Side-chain swaps in a nanobody modelled against a DUF4843 protein

The target is a DUF4843 domain-containing protein from Cytophagales, possibly a single domain of it.

Target sequence: MVEFQDAVVTSPATSLGKTYPIISVANGAGLQTRRINLVGRQRPNQESIKFSVDAKESTAVEGVHYTLEGGMVTLPANSSFGDCKFNILRAPSAAGTSVVLVLVLEGNGSDIKPNENYKRLGFRITL

Starting nanobody, numbered sequentially along the chain rather than by an antibody scheme: DVQLQASGGGSVQAGGSLRLSCVASQNLPDNYYWGWYRQVPGSQRERVALISRDNTWYAGSVEGRFTISRDNAKNSIYLQMNNLKPEDSAVYYCRAVRKRSYWGQGTQVTVSS

Predicted structure:
Amino acid sequence: MVEFQDAVVTSPATSLGKTYPIISVANGAGLQTRRINLVGRQRPNQESIKFSVDAKESTAVEGVHYTLEGGMVTLPANSSFGDCKFNILRAPSAAGTSVVLVLVLEGNGSDIKPNENYKRLGFRITL
Amino acid sequence: DVQLQASGGGSVQAGGSLRLSCVASQNLPDNYYWGWYRQVPGSQRERVALISRDNTWYAGSVEGRFTISRDNAKNSIYLQMNNLKPEDSAVYYCRAVRKRSYWGQGTQVTVSS
């Protein structure tokens, strides 16, 4: 199984009715790197883990507030860790407002599945 | 559905100017992100200039040379491109987005040295 490390160690945003945490970030924060854990046996070969945006939970817009740059995490051979990388773009300012980006792990499309409890991680981008 | 029509591309020598126009088929609320992206063959589209409400953003490579503007009466945005350089040569696309993205047809800009 794969999971966001931040989702495991950070309290969910339950006051907002969410089962995943929401991390505050600035407009134009640039490259974000978030740890992905592989729970279970390490793999002898490199694996590619897909991640996507939860459209129902997100108000951030691709190509305005963020880019996923392919939406893939590399799990190196014989490793339990990967880096989820994406960019928070500098978007037009809007003082007193924010947008939300919720990432979802999808797994490798075969035998590596997301951990349903820790597959989501949210970001509140202050504009 | 919203339709976007981009126009105003062409060929110019370095240092010249062009003005791109993008017309929407209906009035767009001002909280749409509306703007211009460009693409060189073999590369990904890149952001050039965006407007939402009264706020703008420009790519560093065009800041100070390009100006985005909006005319709500004409359901249009414009990109005034001054002091054009050969590296500005690309197909320019108009995009409007809030939840869904609407893309216009590209308009070619070619800047010769």
């Amino acid at each position: 199984m794969v999971e966001f490390q931040d989702a495991v160690v950070t309290s969910p945003a339950t006051s907002l009715g969410k089962t995943y945490p929401i991390i505050s970030v600035a407009n134009g924060a640039g490259l974000q790197t978030r740890r992905i854990n592989l729970v279970g046996r390490q793999r002898p070969n490199q694996e590619s883990i897909k991640f996507s945006v939860d459209a129902k939970e997100s108000t951030a817009v691709e190509g305005v507030h963020y880019t996923l740059e392919g939406g893939m995490v590399t799990l190196p051979a014989n490793s339990s860790f990967g880096d989820c990388k994406f960019n928070i773009l500098r978007a037009p300012s809007a003082a007193g407002t924010s947008v939300v980006l919720v990432l979802v792990l999808e797994g490798n499309g075969s035998d590596i599945k997301p951990n349903e409890n820790y597959k989501r991680l949210g970001f509140r981008i202050t504009l | 559905d919203v339709q976007l029509q981009a126009s105003g591309g062409g060929s110019v020598q370095a240092g010249g100017s062009l003005r791109l126009s993008c017309v929407a088929s209906q009035n767009l609320p001002d909280n749409y992100y509306w703007g211009w992206y460009r693409q060189v063959p073999g590369s990904q589209r890149e952001r050039v200039a965006l407007i939402s409400r009264d706020n703008t953003w420009y790519a560093g490579s065009v800041e100070g040379r390009f100006t985005i503007s909006r005319d709500n009466a004409k359901n249009s945005i414009y990109l005034q491109m001054n002091n054009l350089k050969p590296e500005d040569s690309a197909v320019y696309y108009c995009r409007a987005v809030r939840k869904r993205s609407y893309w216009g047809q590209g308009t070619q800009v070619t800047v010769s040295s």

All structures and outcomes here are predicted by computation, and none has been measured in the laboratory.

1. What happens when the nanobody's Leu50 and Asn55, both in CDR2, are each swapped to Thr? Result: a large predicted loss. In the starting design, Leu50 rests against the target's Pro92, while Asn55 lies against the target's Ser93 and hydrogen-bonds to its backbone. The variant cannot be placed reliably on the target. Threonine is shorter than either residue and may fall short of both partners, but the two swaps cannot be judged separately.

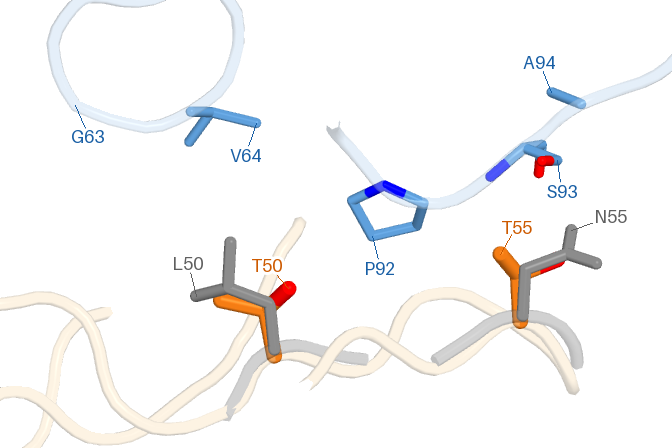
Leu50 to Thr and Asn55 to Thr are laid onto the earlier pose near the target's Val64, Pro92 and Ser93, with old side chains gray, new ones orange and target residues blue. Throughout, dashed lines are the polar contacts of just the one model drawn; some don't hold up in repeat predictions, and the text doesn't count them.

2. How does the starting design respond to Leu50 to Tyr in CDR2? Result: predicted binding is sharply reduced. Leucine's nonpolar contact with the target's Pro92 gives way to an uncertain binding mode. Tyrosine can stack on proline, but its long, rigid ring probably does not fit this space.

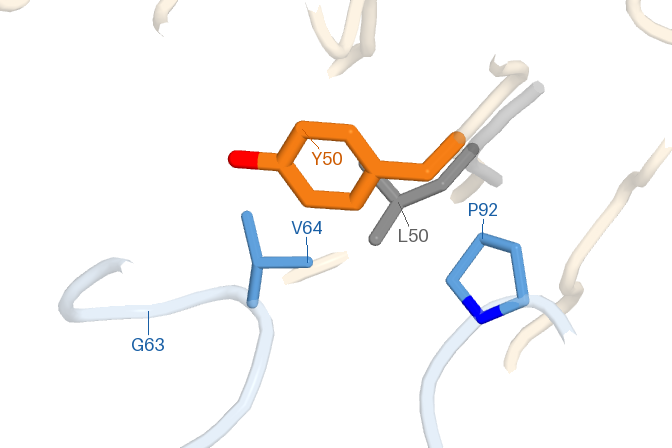
Leu50 to Tyr is shown beside the target's Gly63, Val64 and Pro92.

3. What does Arg95 to Leu do in CDR3? Result: a predicted loss. Arg95 hydrogen-bonds to the backbone of the target's Glu62, and with leucine the model finds no dependable arrangement. Leucine has neither arginine's reach nor a side-chain hydrogen-bond donor, which likely explains the cost.

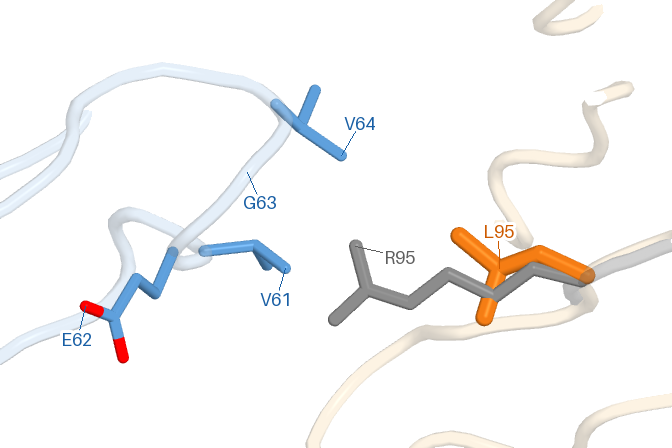
Arg95 to Leu is shown with the target's Val61, Glu62, Gly63 and Val64.

4. Also in CDR3, what comes of Val97 to Ile? Result: the predicted loss is large. Val97 sits against the target's Val61, whereas the isoleucine variant has no clear placement. The swap adds just one carbon and keeps the nonpolar character, suggesting there is little spare room here.

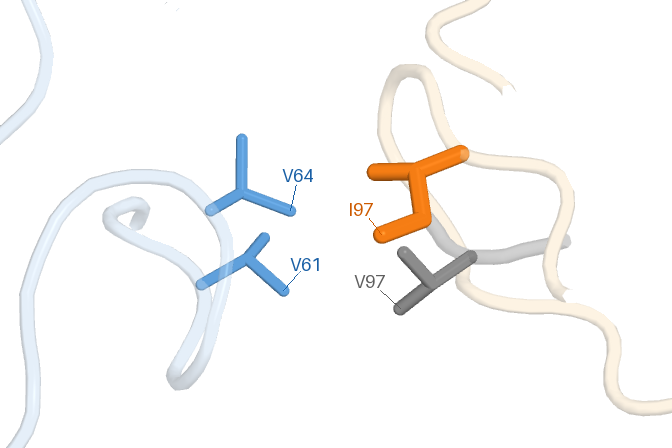
Val97 to Ile is shown next to the target's Val61 and Val64.

5. What is the effect of Asp54 to Thr in CDR2? Result: a predicted gain, and this variant becomes the running best. Asp54 has no lasting contact with the target, but Thr54 hydrogen-bonds to the backbone of the target's Ser93. Its neighbours adjust too: Leu50 now also meets the target's Val64, and Ser52 meets the target's Pro92. Asn55 trades its packing and backbone bond at Ser93 for a bond to that serine's side chain. A neutral hydroxyl, able to both donate and accept hydrogen bonds, may suit this loop better than a negative charge.

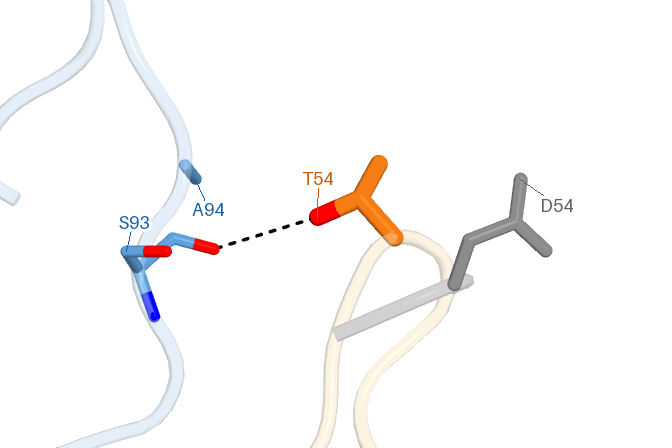
Asp54 to Thr is shown near the target's Ser93 and Ala94.

6. With Thr54 in place, what follows from Thr56 to Ala in CDR2 and Lys99 to Tyr in CDR3? Result: predicted binding is greatly reduced. Thr56 only grazes the target's Pro92, and Lys99 only grazes the target's Ser58, yet the variant's position on the target becomes doubtful. Such light contacts do not explain the loss, and either swap could be responsible.

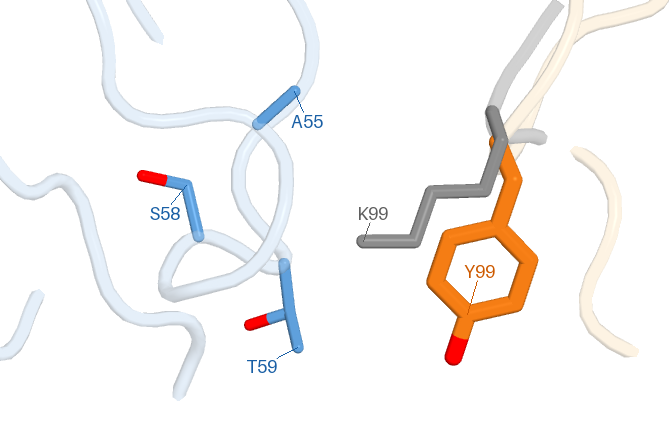
Lys99 to Tyr is shown with the target's Ala55, Ser58 and Thr59.

7. How does Tyr33 to Arg, in CDR1, compare with the running best? Result: it brings a large predicted loss. Tyr33 lies across the target's Val64, His65 and Pro92 and hydrogen-bonds to His65. With arginine, no convincing complex emerges. Arginine can donate hydrogen bonds, but a flexible, charged chain is probably a poor substitute for an aromatic ring on this largely nonpolar patch.

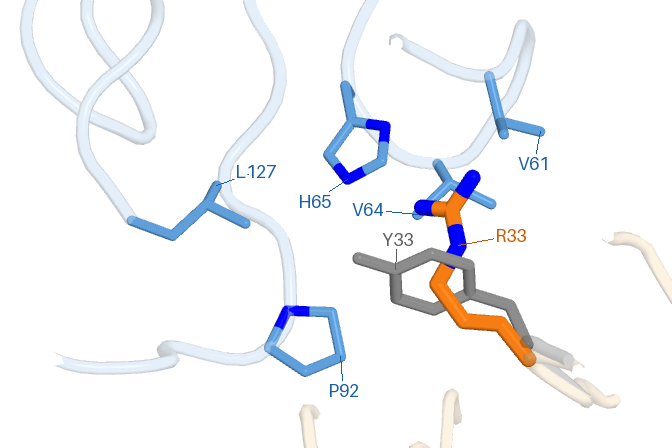
Tyr33 to Arg is laid onto the earlier pose among the target's Val61, Val64, His65, Pro92 and Leu127.

8. What about Arg98 to Gly in CDR3? Result: predicted binding is strongly reduced. Arg98 makes only glancing contact with the target's Val61, so direct contacts do not explain why the glycine variant lacks a settled placement. Glycine may loosen the loop that presents the nanobody's Arg95 and Val97.

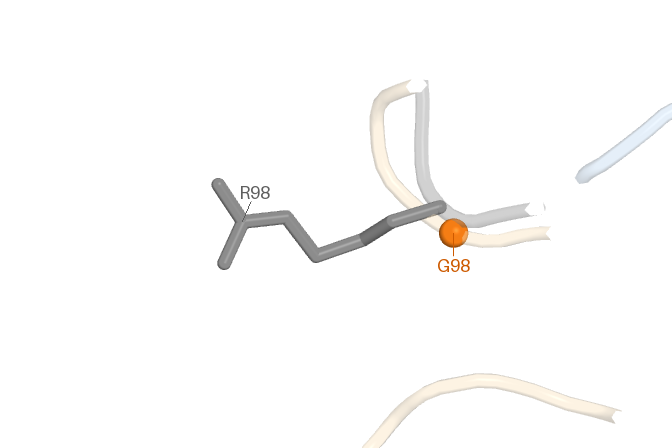
Arg98 to Gly is shown with no target residue near enough to be drawn.

9. What happens with Asn55 to Tyr in CDR2 together with Arg98 to Trp in CDR3? Result: a large predicted loss. In the running best, Asn55 touches the target's Pro92 and hydrogen-bonds to its Ser93, while Arg98 brushes the target's Val61. The model cannot dock the variant with any certainty. Either bulky ring could crowd the interface or disturb its own loop.

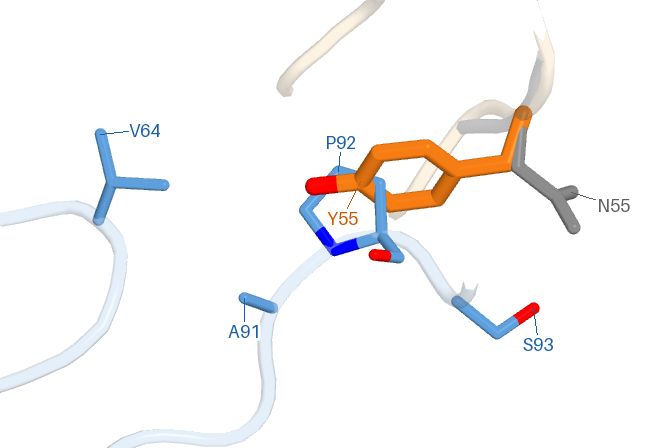
Asn55 to Tyr is laid onto the earlier pose by the target's Val64, Ala91, Pro92 and Ser93.

10. And what of Tyr58 to His in CDR2 combined with Val97 to Ala in CDR3? Result: predicted binding is improved, and both swaps join Thr54 in the running best. The nanobody's position 58 has no consistent target contact before or after, and Ala97 only skims the target's Val61, which Val97 pressed against. Tyr33 now reaches Val61 and leaves the target's Pro92. Asn55 also leaves Pro92, regaining its packing and backbone bond at the target's Ser93. A smaller residue 97 may let Tyr33 settle in, which would fit the isoleucine result, but neither swap is tested alone.

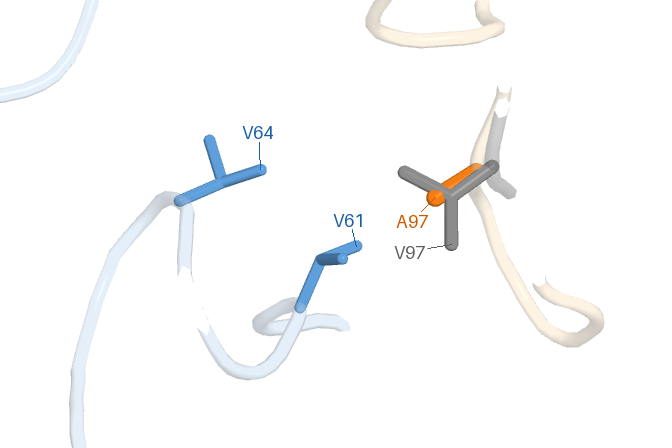
Val97 to Ala is shown beside the target's Val61 and Val64.

11. On this background, what do Leu50 to Phe in CDR2 and Arg95 to His in CDR3 do? Result: the pair gives a large predicted loss. Leu50 nestles against the target's Val64 and Pro92, and Arg95 bonds to the backbone of the target's Glu62. The variant has no trustworthy binding mode. Phenylalanine may be too broad and histidine too short, consistent with the earlier single swaps at these positions, though their shares of the loss are unknown.

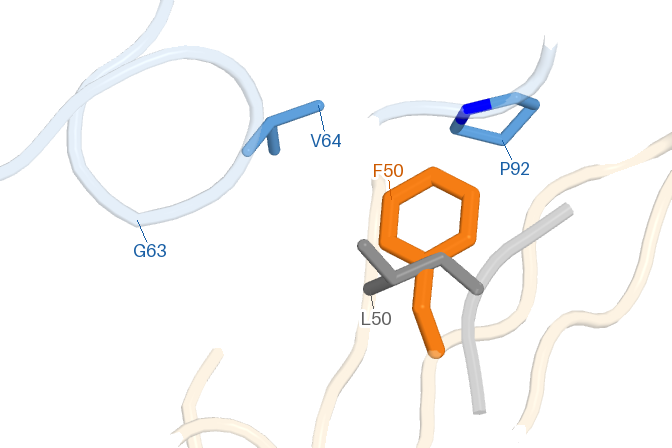
Leu50 to Phe is shown with the target's Gly63, Val64 and Pro92.

12. How does Leu50 to Tyr in CDR2 fare now that Thr54, His58 and Ala97 are present? Result: predicted binding is again greatly reduced. Leucine's contacts with the target's Val64 and Pro92 give way to an unresolved placement. The same outcome on two backgrounds suggests that the mismatch lies in the local fit of the side chain.

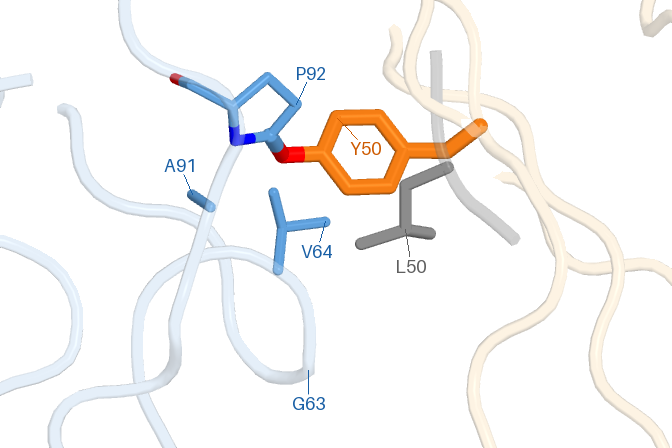
Leu50 to Tyr is shown near the target's Gly63, Val64, Ala91 and Pro92.

13. What is the outcome of Tyr33 to Asp in CDR1 with Ala97 to Ser in CDR3? Result: a large predicted loss. Tyr33 covers the target's Val61, Val64 and His65 and bonds to His65, while Ala97 lightly touches Val61. The model is unsure where the variant sits. Both swaps bring polar groups toward the target's valines, and losing the ring is plausibly the bigger change, but that is not isolated here.

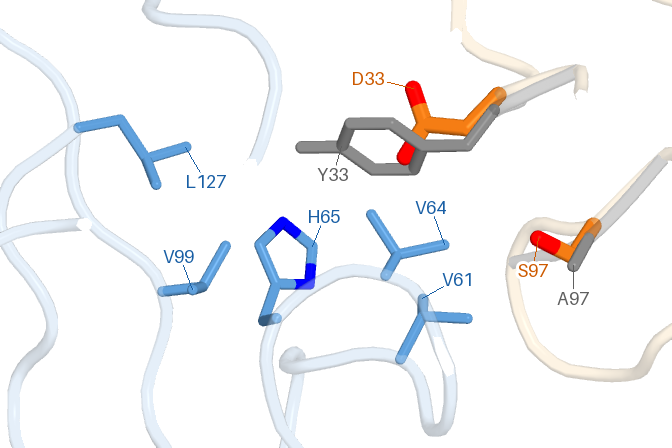
Tyr33 to Asp and Ala97 to Ser are laid onto the earlier pose with the target's Val61, Val64, His65, Val99 and Leu127.

14. What do Asn55 to Gln in CDR2 and Lys99 to Thr in CDR3 bring? Result: predicted binding is reduced. Gln55 lies against the target's Pro92 and Ser93 but lacks asparagine's bond to the Ser93 backbone. Lys99, which in the running best hydrogen-bonds to the backbone of the target's Ala55 and Ser58, gives way to a threonine with no persistent contact. One side chain may be too long for its bond and the other too short, and either could account for the loss.

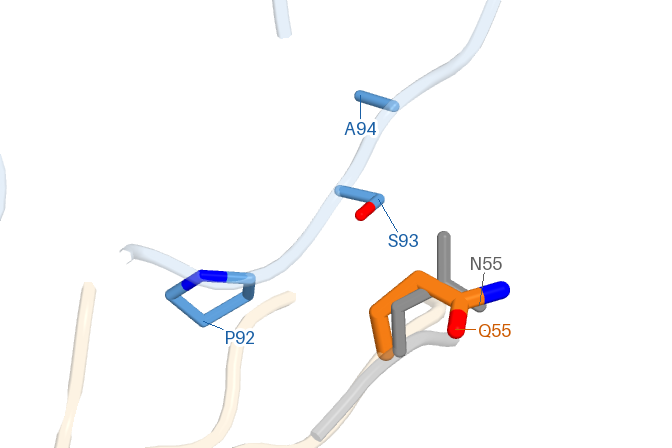
Asn55 to Gln is shown by the target's Pro92, Ser93 and Ala94.

15. What follows from Ser52 to His in CDR2? Result: a predicted gain, so His52 is carried into the running best. Ser52 sits against the target's Pro92, whereas His52 only just reaches it. The contacts do not explain the gain, though histidine might help hold CDR2 in a suitable shape.

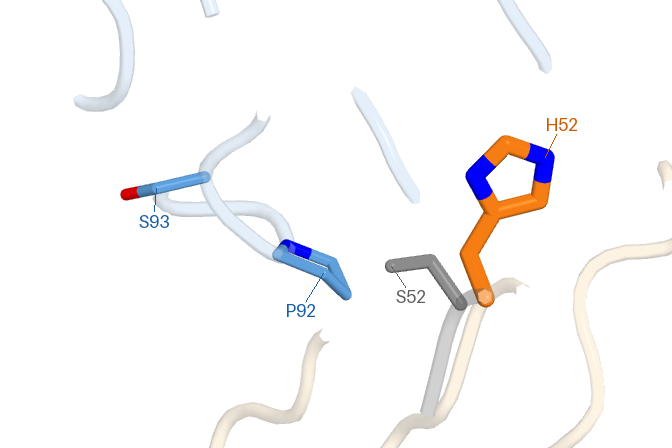
Ser52 to His is shown next to the target's Pro92 and Ser93.

16. What happens when Leu50 to Phe in CDR2 is paired with Arg98 to Ile in CDR3? Result: predicted binding is sharply reduced. Phe50 keeps leucine's contact with the target's Pro92 but loses the one with its Val64. Ile98, like arginine, is only in fleeting contact with the target's Val61. A flat ring may match the surface less well than branched leucine, but position 98 also proves sensitive in the glycine variant, so both swaps may contribute.

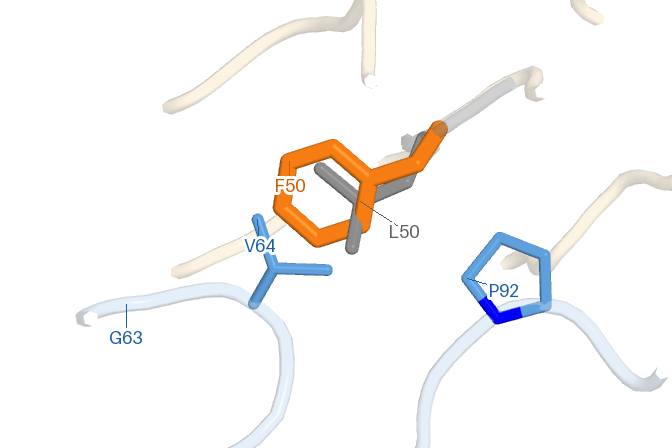
Leu50 to Phe is shown alongside the target's Gly63, Val64 and Pro92.

17. How does Tyr33 to Met in CDR1 turn out? Result: the predicted loss is large. In place of tyrosine's hold on the target's Val61, Val64 and His65, the model offers no reliable complex. Methionine is nonpolar but has neither a ring nor a hydroxyl to bond with His65. Together with the arginine variant, this suggests that neither polarity nor a nonpolar chain is enough alone.

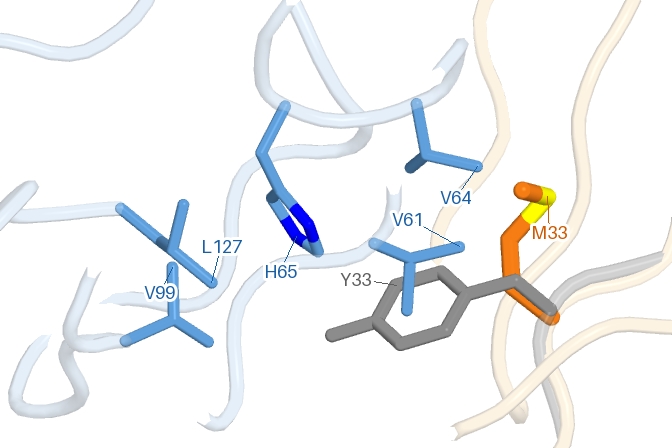
Tyr33 to Met is laid onto the earlier pose near the target's Val61, Val64, His65, Val99 and Leu127.

18. What does His52 to Asn do in CDR2? Result: a predicted loss, and His52 stays. Asn52 makes fuller contact with the target's Pro92 than histidine does and adds a hydrogen bond to the backbone of the target's Ser93. These contacts do not account for the outcome, a reminder that a new hydrogen bond need not improve a design.

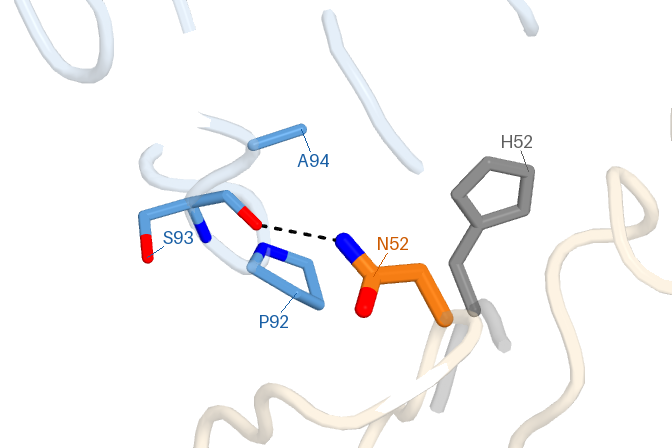
His52 to Asn is shown with the target's Pro92, Ser93 and Ala94.

The overall best design is variant 15, which carries Ser52 to His, Asp54 to Thr, Tyr58 to His and Val97 to Ala. Its predicted binding is greatly improved over the start, and its interface is modelled with moderate confidence.

Final nanobody sequence: DVQLQASGGGSVQAGGSLRLSCVASQNLPDNYYWGWYRQVPGSQRERVALIHRTNTWHAGSVEGRFTISRDNAKNSIYLQMNNLKPEDSAVYYCRAARKRSYWGQGTQVTVSS

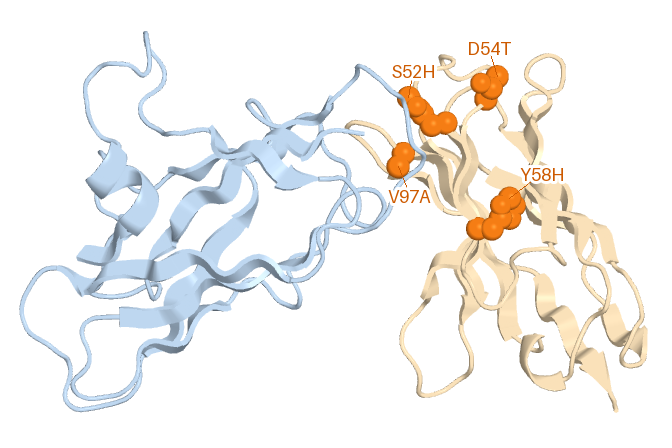
The whole final complex is shown with the target pale blue, the nanobody pale orange and the side chains that differ from the start as orange spheres.

The predictions favor a binder that spans two target loops, Val61 to His65 and Leu89 to Ala94, covering their nonpolar side chains and hydrogen-bonding to their exposed backbone. On the nanobody, that means Tyr33, with its ring on the target's Val61, Val64 and His65 and its hydroxyl bonded to His65. It also means a branched, nonpolar Leu50 against the target's Val64 and Pro92, and a long donor, Arg95, reaching the target's Glu62 backbone. Asn55 supplies a short amide for the target's Ser93 backbone, although it is only ever swapped alongside another residue.

Three more nanobody residues carry the modelled interface but are never varied. Tyr37 bonds to the target's Gly63 backbone, Arg47 bonds to the backbone of the target's Val64 and Arg90 while resting on its Leu89, and Trp57 lies against the target's Arg90 and Pro92.

Around this core, the predictions favor neutral Thr54, His52, and Ala97 paired with His58. They disfavor an aromatic ring at nanobody position 50, replacing Tyr33 or Arg95, extra bulk at 97, and glycine in place of Arg98, however little that arginine appears to touch the target.